Researcher: The surface this nanobody covers is a helix, a neighbouring loop, a little strand and the chain's tail on a DUF1508 domain-containing protein from Mycobacteriaceae.

The target sequence is: MRLKGAKHVDYAMKCNKWYKLRPGDYTFTTWVGDDQLTYRVVRQQDGWLLSRKVAGAGLLILGAPAKTLSEAQAVAEADAEVGL

The starting binder is: QVQLVESGGGSVQAGGSLRLSCAASGSTSRIFIVGWFRQAPGKEREGVAALLPKVGITYYADSVKGRFTVSLDNAKNTVYLQMNSLKPEDTALYYCAAGRRLQGLHFDPEGYDYWGQGTQVTVSA

Backbone model:
Amino acid sequence: MRLKGAKHVDYAMKCNKWYKLRPGDYTFTTWVGDDQLTYRVVRQQDGWLLSRKVAGAGLLILGAPAKTLSEAQAVAEADAEVGL
Amino acid sequence: QVQLVESGGGSVQAGGSLRLSCAASGSTSRIFIVGWFRQAPGKEREGVAALLPKVGITYYADSVKGRFTVSLDNAKNTVYLQMNSLKPEDTALYYCAAGRRLQGLHFDPEGYDYWGQGTQVTVSA
């Protein structure tokens, strides 16, 4: 269930599930059953754009650009909890 | 399994204020997004404001930014739309809608699973 870089943090703290591909470009991958879900948050001029890709399906842009990286990541994490 | 009932509509002069309510009942714990839409005669339905209850994020159409505020009262399972500085162009039938998941752009009506019957707002010059 846990996806981590190098080291665990306190369980009461939010673990960093996000991988930084490059500055302004983050991804978070999880699984719902046999299906891979990949979220991507990309910095654009007017905010952070969130997208979701389900394996075997097209990319879907979610909502409007968020004001902050943390906001976009929170939306993605909440969306992942819904499942498929 | 979710019922939405709007209230608070009415007639007001330009510059006035109204607060719309959207009372939700049923399986409301699974609601991920609540949106307010409106439709004026001869126009297509358009998104006005939206709220993601679990994360507290709100969205507004450019035409209402700074004038309208969407908020949530969890204890009452009610979402509000506070409309200030009303203009005749705001005259429309206002709908509350709820979705169980984000399904694309937040003002795409096809992304919403449940709809209220609407409440009329009329703003006279």
């Amino acid at each position: 269930m846990r996806l981590k870089g190098a080291k665990h943090v306190d369980y009461a703290m939010k673990c960093n599930k996000w991988y930084k591909l490059r500055p302004g470009d983050y991804t978070f991958t999880t699984w719902v059953g046999d299906d891979q879900l990949t979220y991507r948050v990309v910095r654009q001029q007017d905010g952070w754009l969130l997208s979701r890709k389900v394996a075997g399906a097209g990319l879907l842009i979610l909502g409007a650009p968020a004001k902050t990286l943390s906001e976009a990541q929170a939306v993605a994490e909440a969306d992942a909890e819904v499942g498929l | 399994q979710v019922q939405l009932v709007e209230s608070g509509g009415g007639s007001v002069q330009a510059g006035g204020s109204l607060r719309l309510s959207c009372a939700a009942s049923g399986s409301t714990s699974r609601i991920f997004i609540v949106g307010w839409f409106r439709q004026a005669p001869g126009k297509e339905r358009e998104g006005v404001a939206a709220l993601l209850p679990k994360v507290g994020i709100t969205y507004y159409a450019d035409s209402v930014k700074g004038r309208f505020t969407v908020s949530l009262d969890n204890a009452k399972n009610t979402v509000y739309l506070q409309m200030n500085s009303l203009k005749p162009e705001d005259t429309a039938l206002y709908y509350c809608a709820a979705g169980r998941r984000l399904q694309g752009l937040h003002f795409d009506p096809e992304g919403y699973d449940y709809w209220g019957q609407g409440t009329q707002v009329t703003v006279s010059a």

How do they meet?

Modeller: Every structure and binding effect here is computed rather than measured. The binder's Phe32, in CDR1, and Leu52, Val55 and Ile57, in CDR2, lie along the target helix. CDR3 reaches from the target's loop around Gly63 to its tail.

Researcher: Does mutating the binder's arginine 101 to lysine make it a weaker binder?

Modeller: Not weaker, just about equivalent in the prediction, so the starting design remains the current lead. Both CDR3 side chains form a salt bridge with target Asp79 and hydrogen bonds to the backbone of Asp79 and Gly83. Packing shifts from target Val82 to Gly83 and Leu84, but the charge pairing survives.

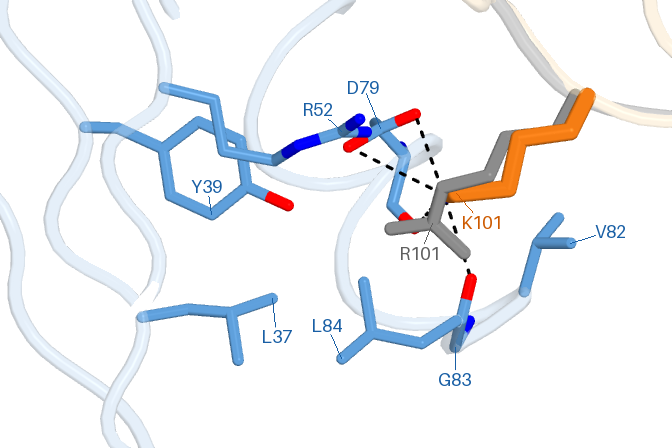
Arginine 101 to lysine, with the old side chain gray, the new one orange, and target residues including Arg52, Asp79 and Gly83 blue. Dashes in these pictures mark polar contacts in a single prediction; some don't hold up in repeat predictions, and the text doesn't count them.

Researcher: Say we change phenylalanine 32 to tryptophan. Gain, loss, or no real change?

Modeller: A large predicted loss. Phe32 rests against target Ala78, Asp79 and Val82, whereas the mutant cannot be placed reliably. The larger ring may not fit against the helix.

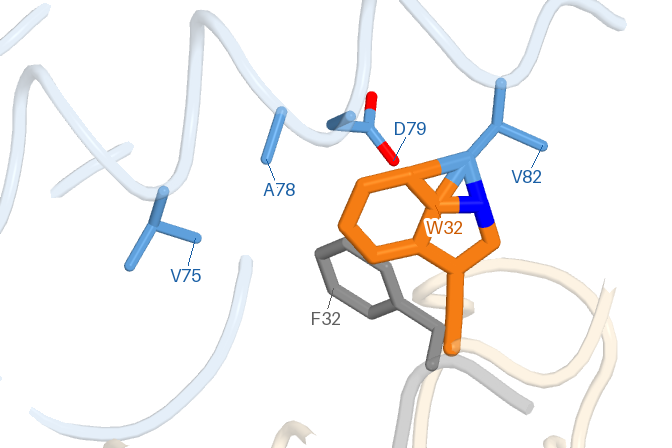
Phenylalanine 32 to tryptophan, beside target Val75, Ala78, Asp79 and Val82.

Researcher: With tyrosine 59 to asparagine, is binding tightened or loosened?

Modeller: Tightened, by the look of the prediction, and this becomes the current lead. In CDR2, Tyr59 leans on target Ala64, which asparagine only grazes. The binder's Leu102 gains a backbone hydrogen bond to target Asp79, and its His106 pairs backbones with target Gly63, though binder Val55 and His106 lose some packing. A smaller residue perhaps lets CDR3 settle better.

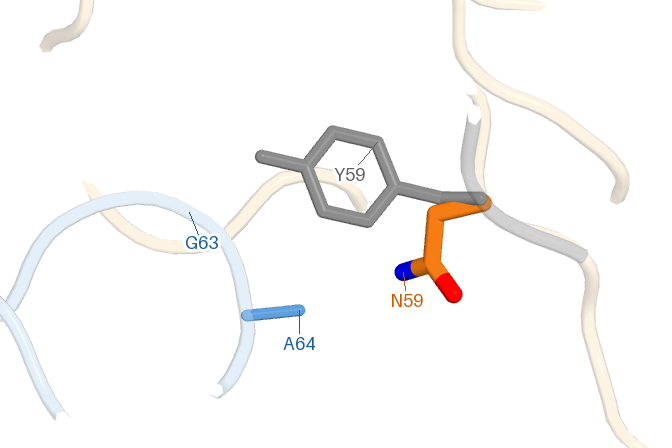
Tyrosine 59 to asparagine, beside target Gly63 and Ala64.

Researcher: Briefly, how does valine 55 to tyrosine change binding?

Modeller: It severely erodes predicted binding. Val55 now only skims target Ala74, Val75 and Ala78, and the mutant has no dependable binding position. Light contact may not mean there is room for a ring.

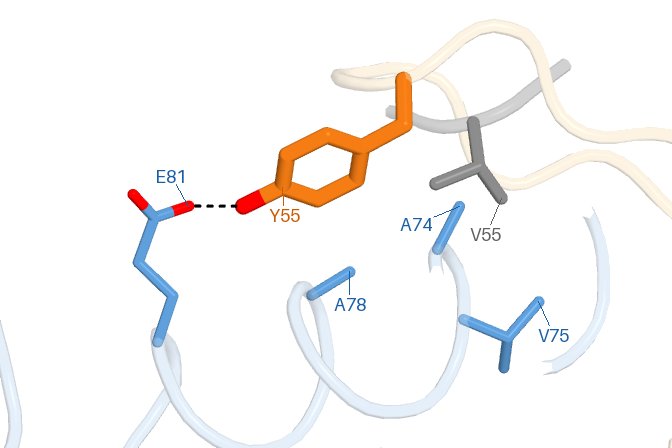
Valine 55 to tyrosine, near target Ala74, Val75, Ala78 and Glu81.

Researcher: In what direction, if any, does leucine 105 to proline move binding?

Modeller: Downward, as modelled. This CDR3 leucine sits against target Ile61, which proline hardly reaches. Binder Arg101 gains some packing, but the backbone bonds from binder Leu102 to target Asp79 and binder His106 to target Gly63 disappear. Proline's constrained backbone probably reshapes the loop.

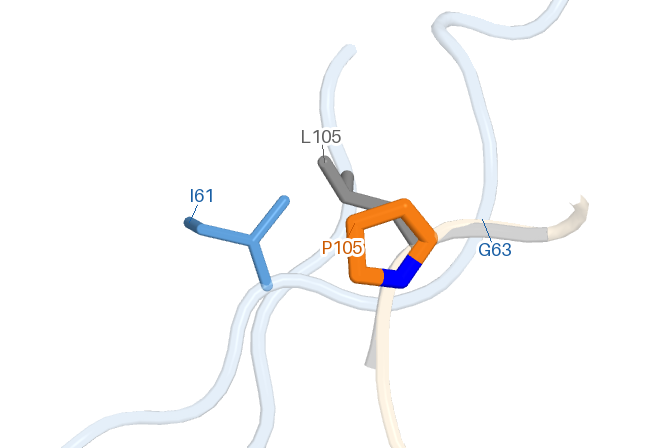
Leucine 105 to proline, beside target Ile61 and Gly63.

Researcher: Does arginine 101 to glycine weaken or strengthen the association?

Modeller: It is predicted to weaken it greatly, with no trustworthy arrangement emerging. Glycine has no side chain to pair with target Asp79 or reach the backbone of Gly83, so an anchor is presumably gone.

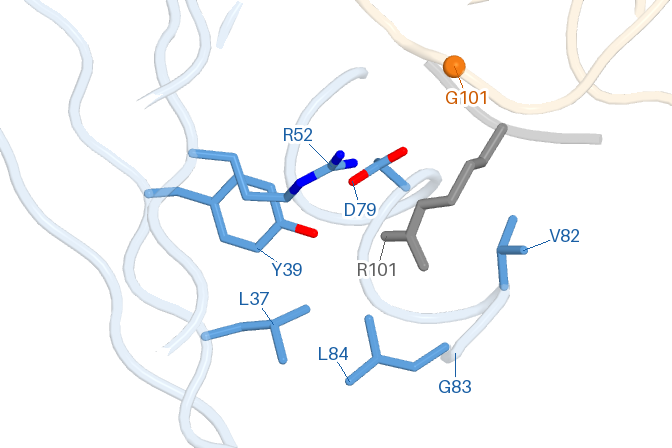
Arginine 101 to glycine, laid onto the earlier design's pose, near target Arg52, Asp79 and Gly83.

Researcher: Is the binder any weaker with phenylalanine 32 to glutamine?

Modeller: Yes, far weaker by prediction, and its placement is uncertain. A flexible, polar amide seems a poor substitute for the flat hydrophobic face covering target Ala78, Asp79 and Val82.

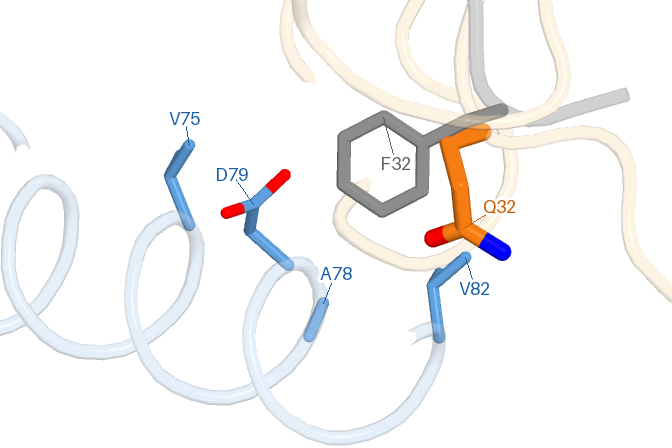
Phenylalanine 32 to glutamine, facing target Val75, Ala78, Asp79 and Val82.

Researcher: Suppose we mutate glutamine 103 to leucine. Gain, loss, or neither?

Modeller: A large computed loss. This CDR3 glutamine only brushes target Arg52, Leu60 and Leu62, and leucine brushes just Leu60. Those faint contacts explain little, but binder Leu102 and His106 lose their backbone bonds to target Asp79 and Gly63, suggesting a shifted loop.

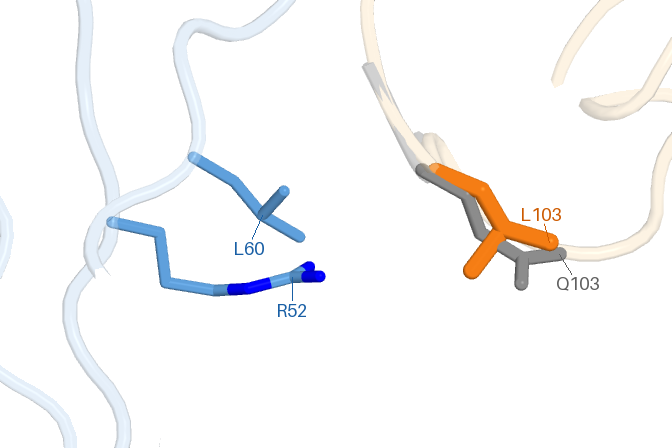
Glutamine 103 to leucine, near target Arg52 and Leu60.

Researcher: Does leucine 52 to tryptophan tighten or loosen binding?

Modeller: It loosens it sharply, going by the prediction. The binder's Leu52 nestles against target Val75, while the mutant finds no convincing fit. Tryptophan is probably too bulky here.

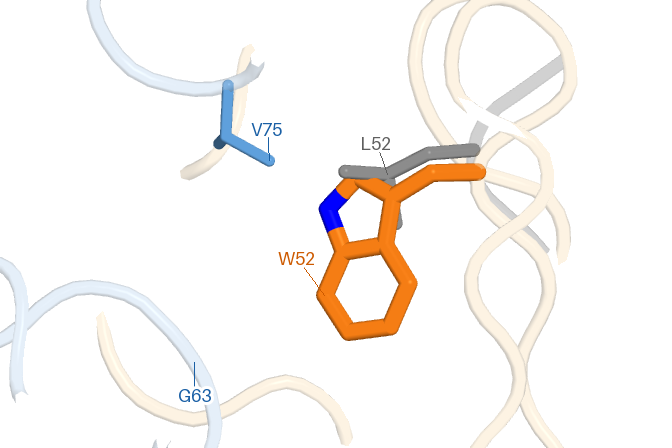
Leucine 52 to tryptophan, near target Gly63 and Val75.

Researcher: How do arginine 101 to lysine and aspartate 108 to glutamate together change binding?

Modeller: They boost predicted binding, and both join Asn59 in the current lead. Lys101 keeps arginine's salt bridge and hydrogen bonds, trading packing against target Val82 for Arg52, Asp79, Gly83 and Leu84. Position 108, also in CDR3, has no lasting target contact either way. Lysine alone makes little difference in the starting design, and glutamate is not seen alone, so neither can take the credit.

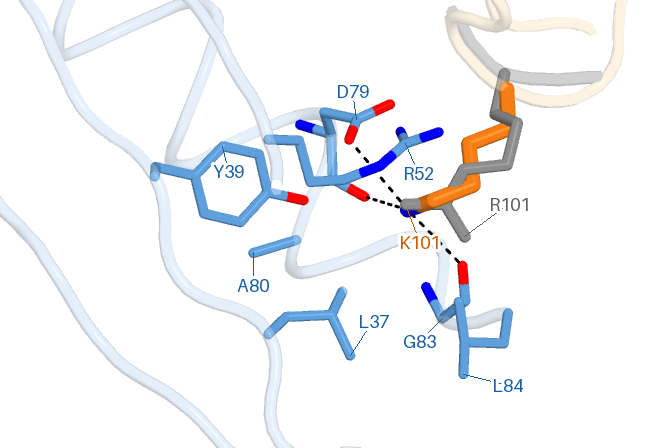
Arginine 101 to lysine, among target Arg52, Asp79, Gly83 and Leu84.

Researcher: Which way, if any, does isoleucine 57 to asparagine move binding?

Modeller: Steeply downward, in the prediction. Ile57 lies against target Glu71, while asparagine gives that up and merely grazes Val75. Binder Leu102 and His106 also lose their backbone bonds to target Asp79 and Gly63, so this CDR2 contact may help seat the whole binder.

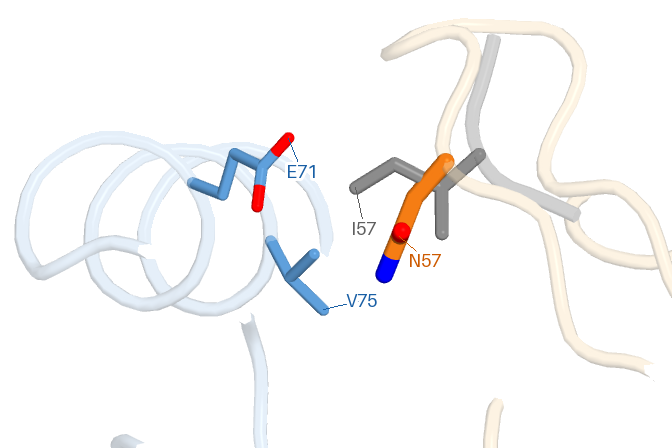
Isoleucine 57 to asparagine, beside target Glu71 and Val75.

Researcher: Is the association weakened or strengthened by lysine 101 to tyrosine?

Modeller: Greatly weakened, as computed, with no reliable placement. Tyrosine cannot reproduce lysine's salt bridge to target Asp79, and its rigid ring may fit poorly beside the target's tail.

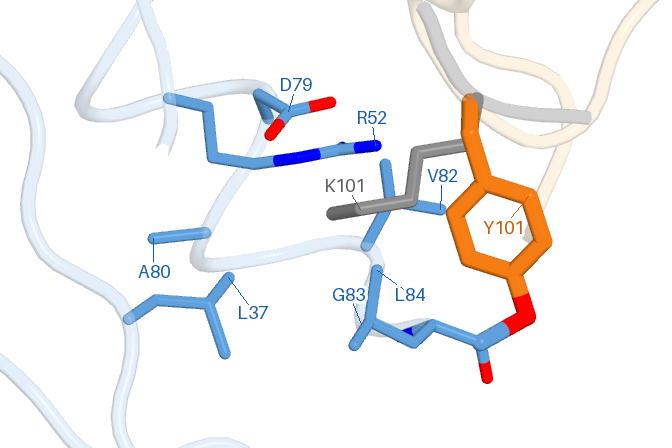
Lysine 101 to tyrosine, among target Arg52, Asp79, Gly83 and Leu84.

Researcher: Do lysine 101 to arginine and leucine 105 to phenylalanine together make a weaker binder?

Modeller: Yes, a much weaker one is predicted. Arginine keeps the salt bridge to target Asp79, and phenylalanine contacts target Gly63 as well as Ile61. Yet binder Leu102 and His106 lose their backbone bonds to target Asp79 and Gly63. An earlier lead holds those bonds with arginine, which casts suspicion on phenylalanine, but this mutant cannot separate the two.

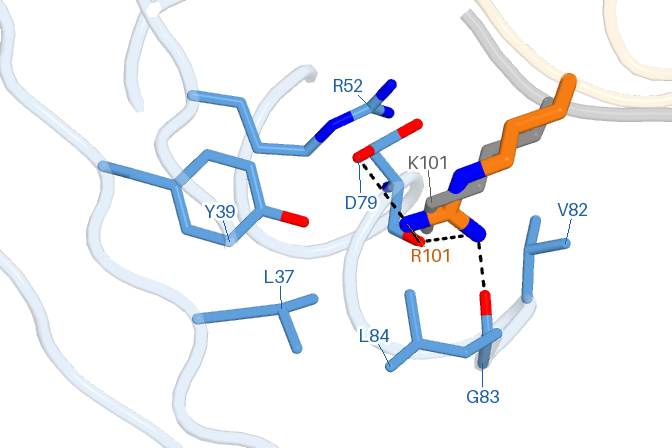
Lysine 101 to arginine, near target Arg52, Asp79, Val82 and Gly83.

Researcher: Say we change histidine 106 to tyrosine. Does binding gain, lose, or hold level?

Modeller: A predicted gain, making this mutant the current lead. Tyrosine keeps the backbone pairing with target Gly63 and extends its packing to Ala64, while binder Lys101 picks up target Val82. The longer aromatic side chain plausibly covers these small loop residues better.

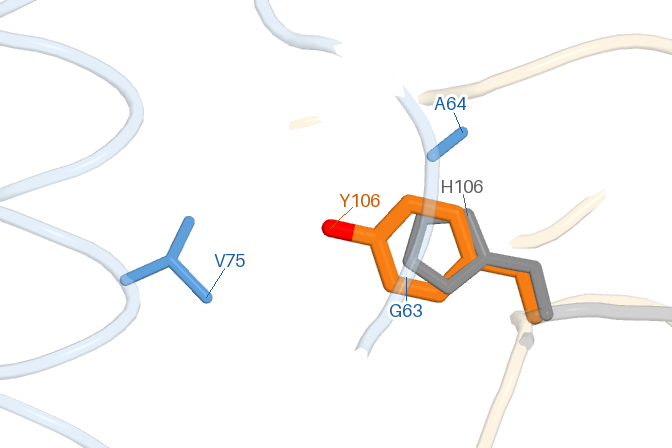
Histidine 106 to tyrosine, beside target Gly63, Ala64 and Val75.

Researcher: With isoleucine 57 to threonine, is binding tighter or looser?

Modeller: Seemingly neither, as modelled, so the current lead keeps isoleucine. Threonine still meets target Glu71. Binder Val55 gains contact with target Ala74, while binder Lys101 loses target Val82. Unlike asparagine, threonine shares isoleucine's branching next to the backbone, which may preserve the fit.

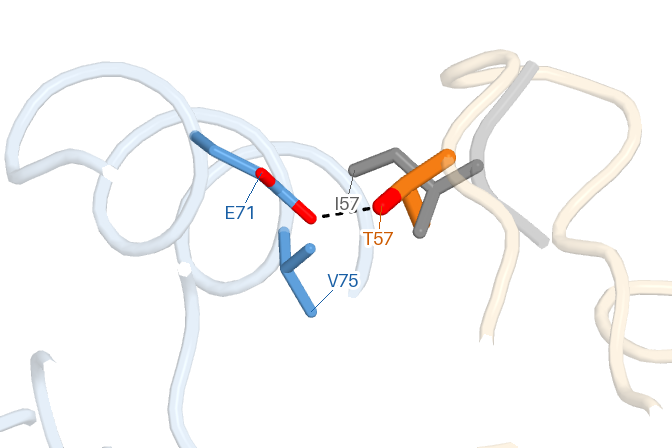
Isoleucine 57 to threonine, beside target Glu71 and Val75.

Researcher: What does tyrosine 106 to arginine do to binding?

Modeller: It badly erodes computed binding. Arginine forms a hydrogen bond to the backbone of target Leu62 but gives up the Gly63 backbone pairing and the ring's cover over Gly63 and Ala64. New contact between binder Leu105 and target Gly63 apparently cannot compensate.

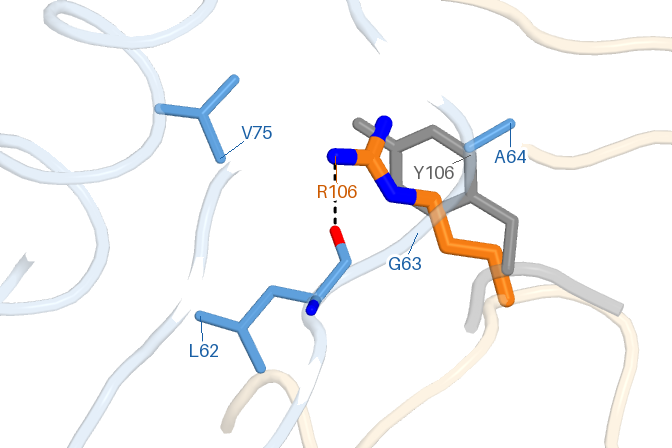
Tyrosine 106 to arginine, near target Leu62, Gly63, Ala64 and Val75.

Researcher: Where, if anywhere, does tyrosine 106 to tryptophan move binding?

Modeller: Far downward, by prediction. Tryptophan touches target Gly63 and Val75 but loses Ala64 and the backbone pairing. Binder Lys101 also shifts, losing its packing with target Asp79 and its bond to that backbone, while bonding to the backbone of target Leu84. The bigger ring seems to displace CDR3.

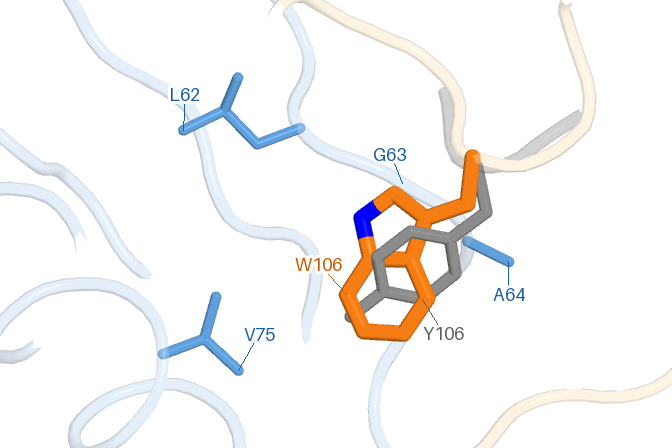
Tyrosine 106 to tryptophan, near target Leu62, Gly63, Ala64 and Val75.

Researcher: Does phenylalanine 32 to tyrosine strengthen or weaken the association?

Modeller: It weakens the modelled association greatly. The ring keeps its contacts, and tyrosine adds hydrogen bonds to the backbone of target Val75 and Asp79. However, target Asp79 loses its packing with binder Lys101 and its bond to the backbone of binder Leu102. The added hydroxyl may compete with CDR3 for the same spot.

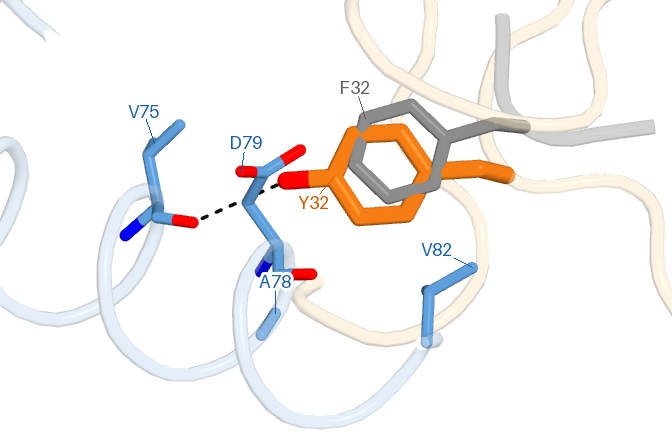
Phenylalanine 32 to tyrosine, against target Val75, Ala78, Asp79 and Val82.

Researcher: Would arginine 100 to histidine leave the binder weaker?

Modeller: Not weaker, just about equal in predicted binding, and the current lead keeps arginine. Either CDR3 side chain makes only glancing contact with target Val82, so little appears to be at stake.

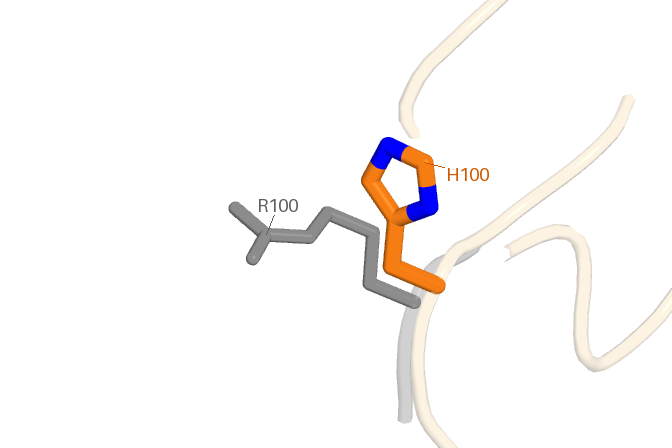
Arginine 100 to histidine, with no target residue close enough to be drawn.

Researcher: Which design comes out best overall?

Modeller: The one combining tyrosine 59 to asparagine, arginine 101 to lysine, histidine 106 to tyrosine and aspartate 108 to glutamate. It is predicted to bind far better than the start. Its interface is modelled with confidence and also includes a salt bridge from binder Lys54 to target Glu81.

Its sequence is: QVQLVESGGGSVQAGGSLRLSCAASGSTSRIFIVGWFRQAPGKEREGVAALLPKVGITNYADSVKGRFTVSLDNAKNTVYLQMNSLKPEDTALYYCAAGRKLQGLYFEPEGYDYWGQGTQVTVSA

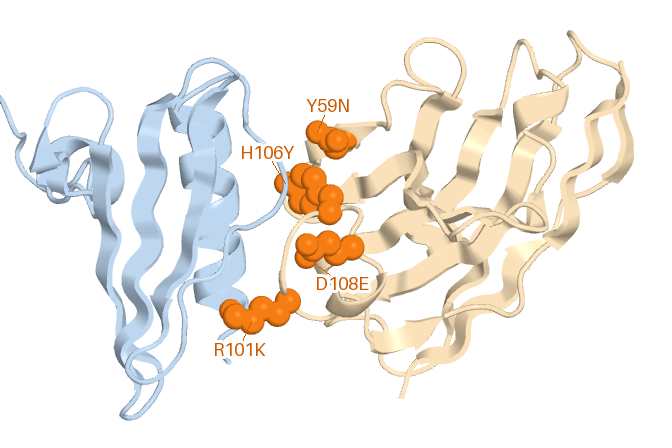
The whole final complex, with the target pale blue, the binder pale orange, and side chains that differ from the start as orange spheres.

Researcher: So what does this target want from a binder?

Modeller: Along the target helix, the predictions favor phenylalanine at binder position 32, leucine at 52, a compact valine at 55, and isoleucine or threonine at 57. They favor a long, positive side chain at 101 to pair with target Asp79, despite the target's like-charged Arg52 nearby. The best design uses lysine there, together with glutamate at 108.

Along the target loop, they favor leucine at binder position 105, tyrosine at 106, and asparagine over tyrosine at 59, with glutamine retained at 103. Backbone hydrogen bonds from binder Leu102 to target Arg52 and Asp79, and from binder Gly104 and Tyr106 to target Gly63, appear to hold CDR3 in place.

The predictions argue against extra bulk at binder positions 32, 52 and 55, glutamine at 32, asparagine at 57, an uncharged residue at 101, proline at 105, and arginine or tryptophan at 106. A new contact is not expected to help if it costs CDR3 its backbone bonds.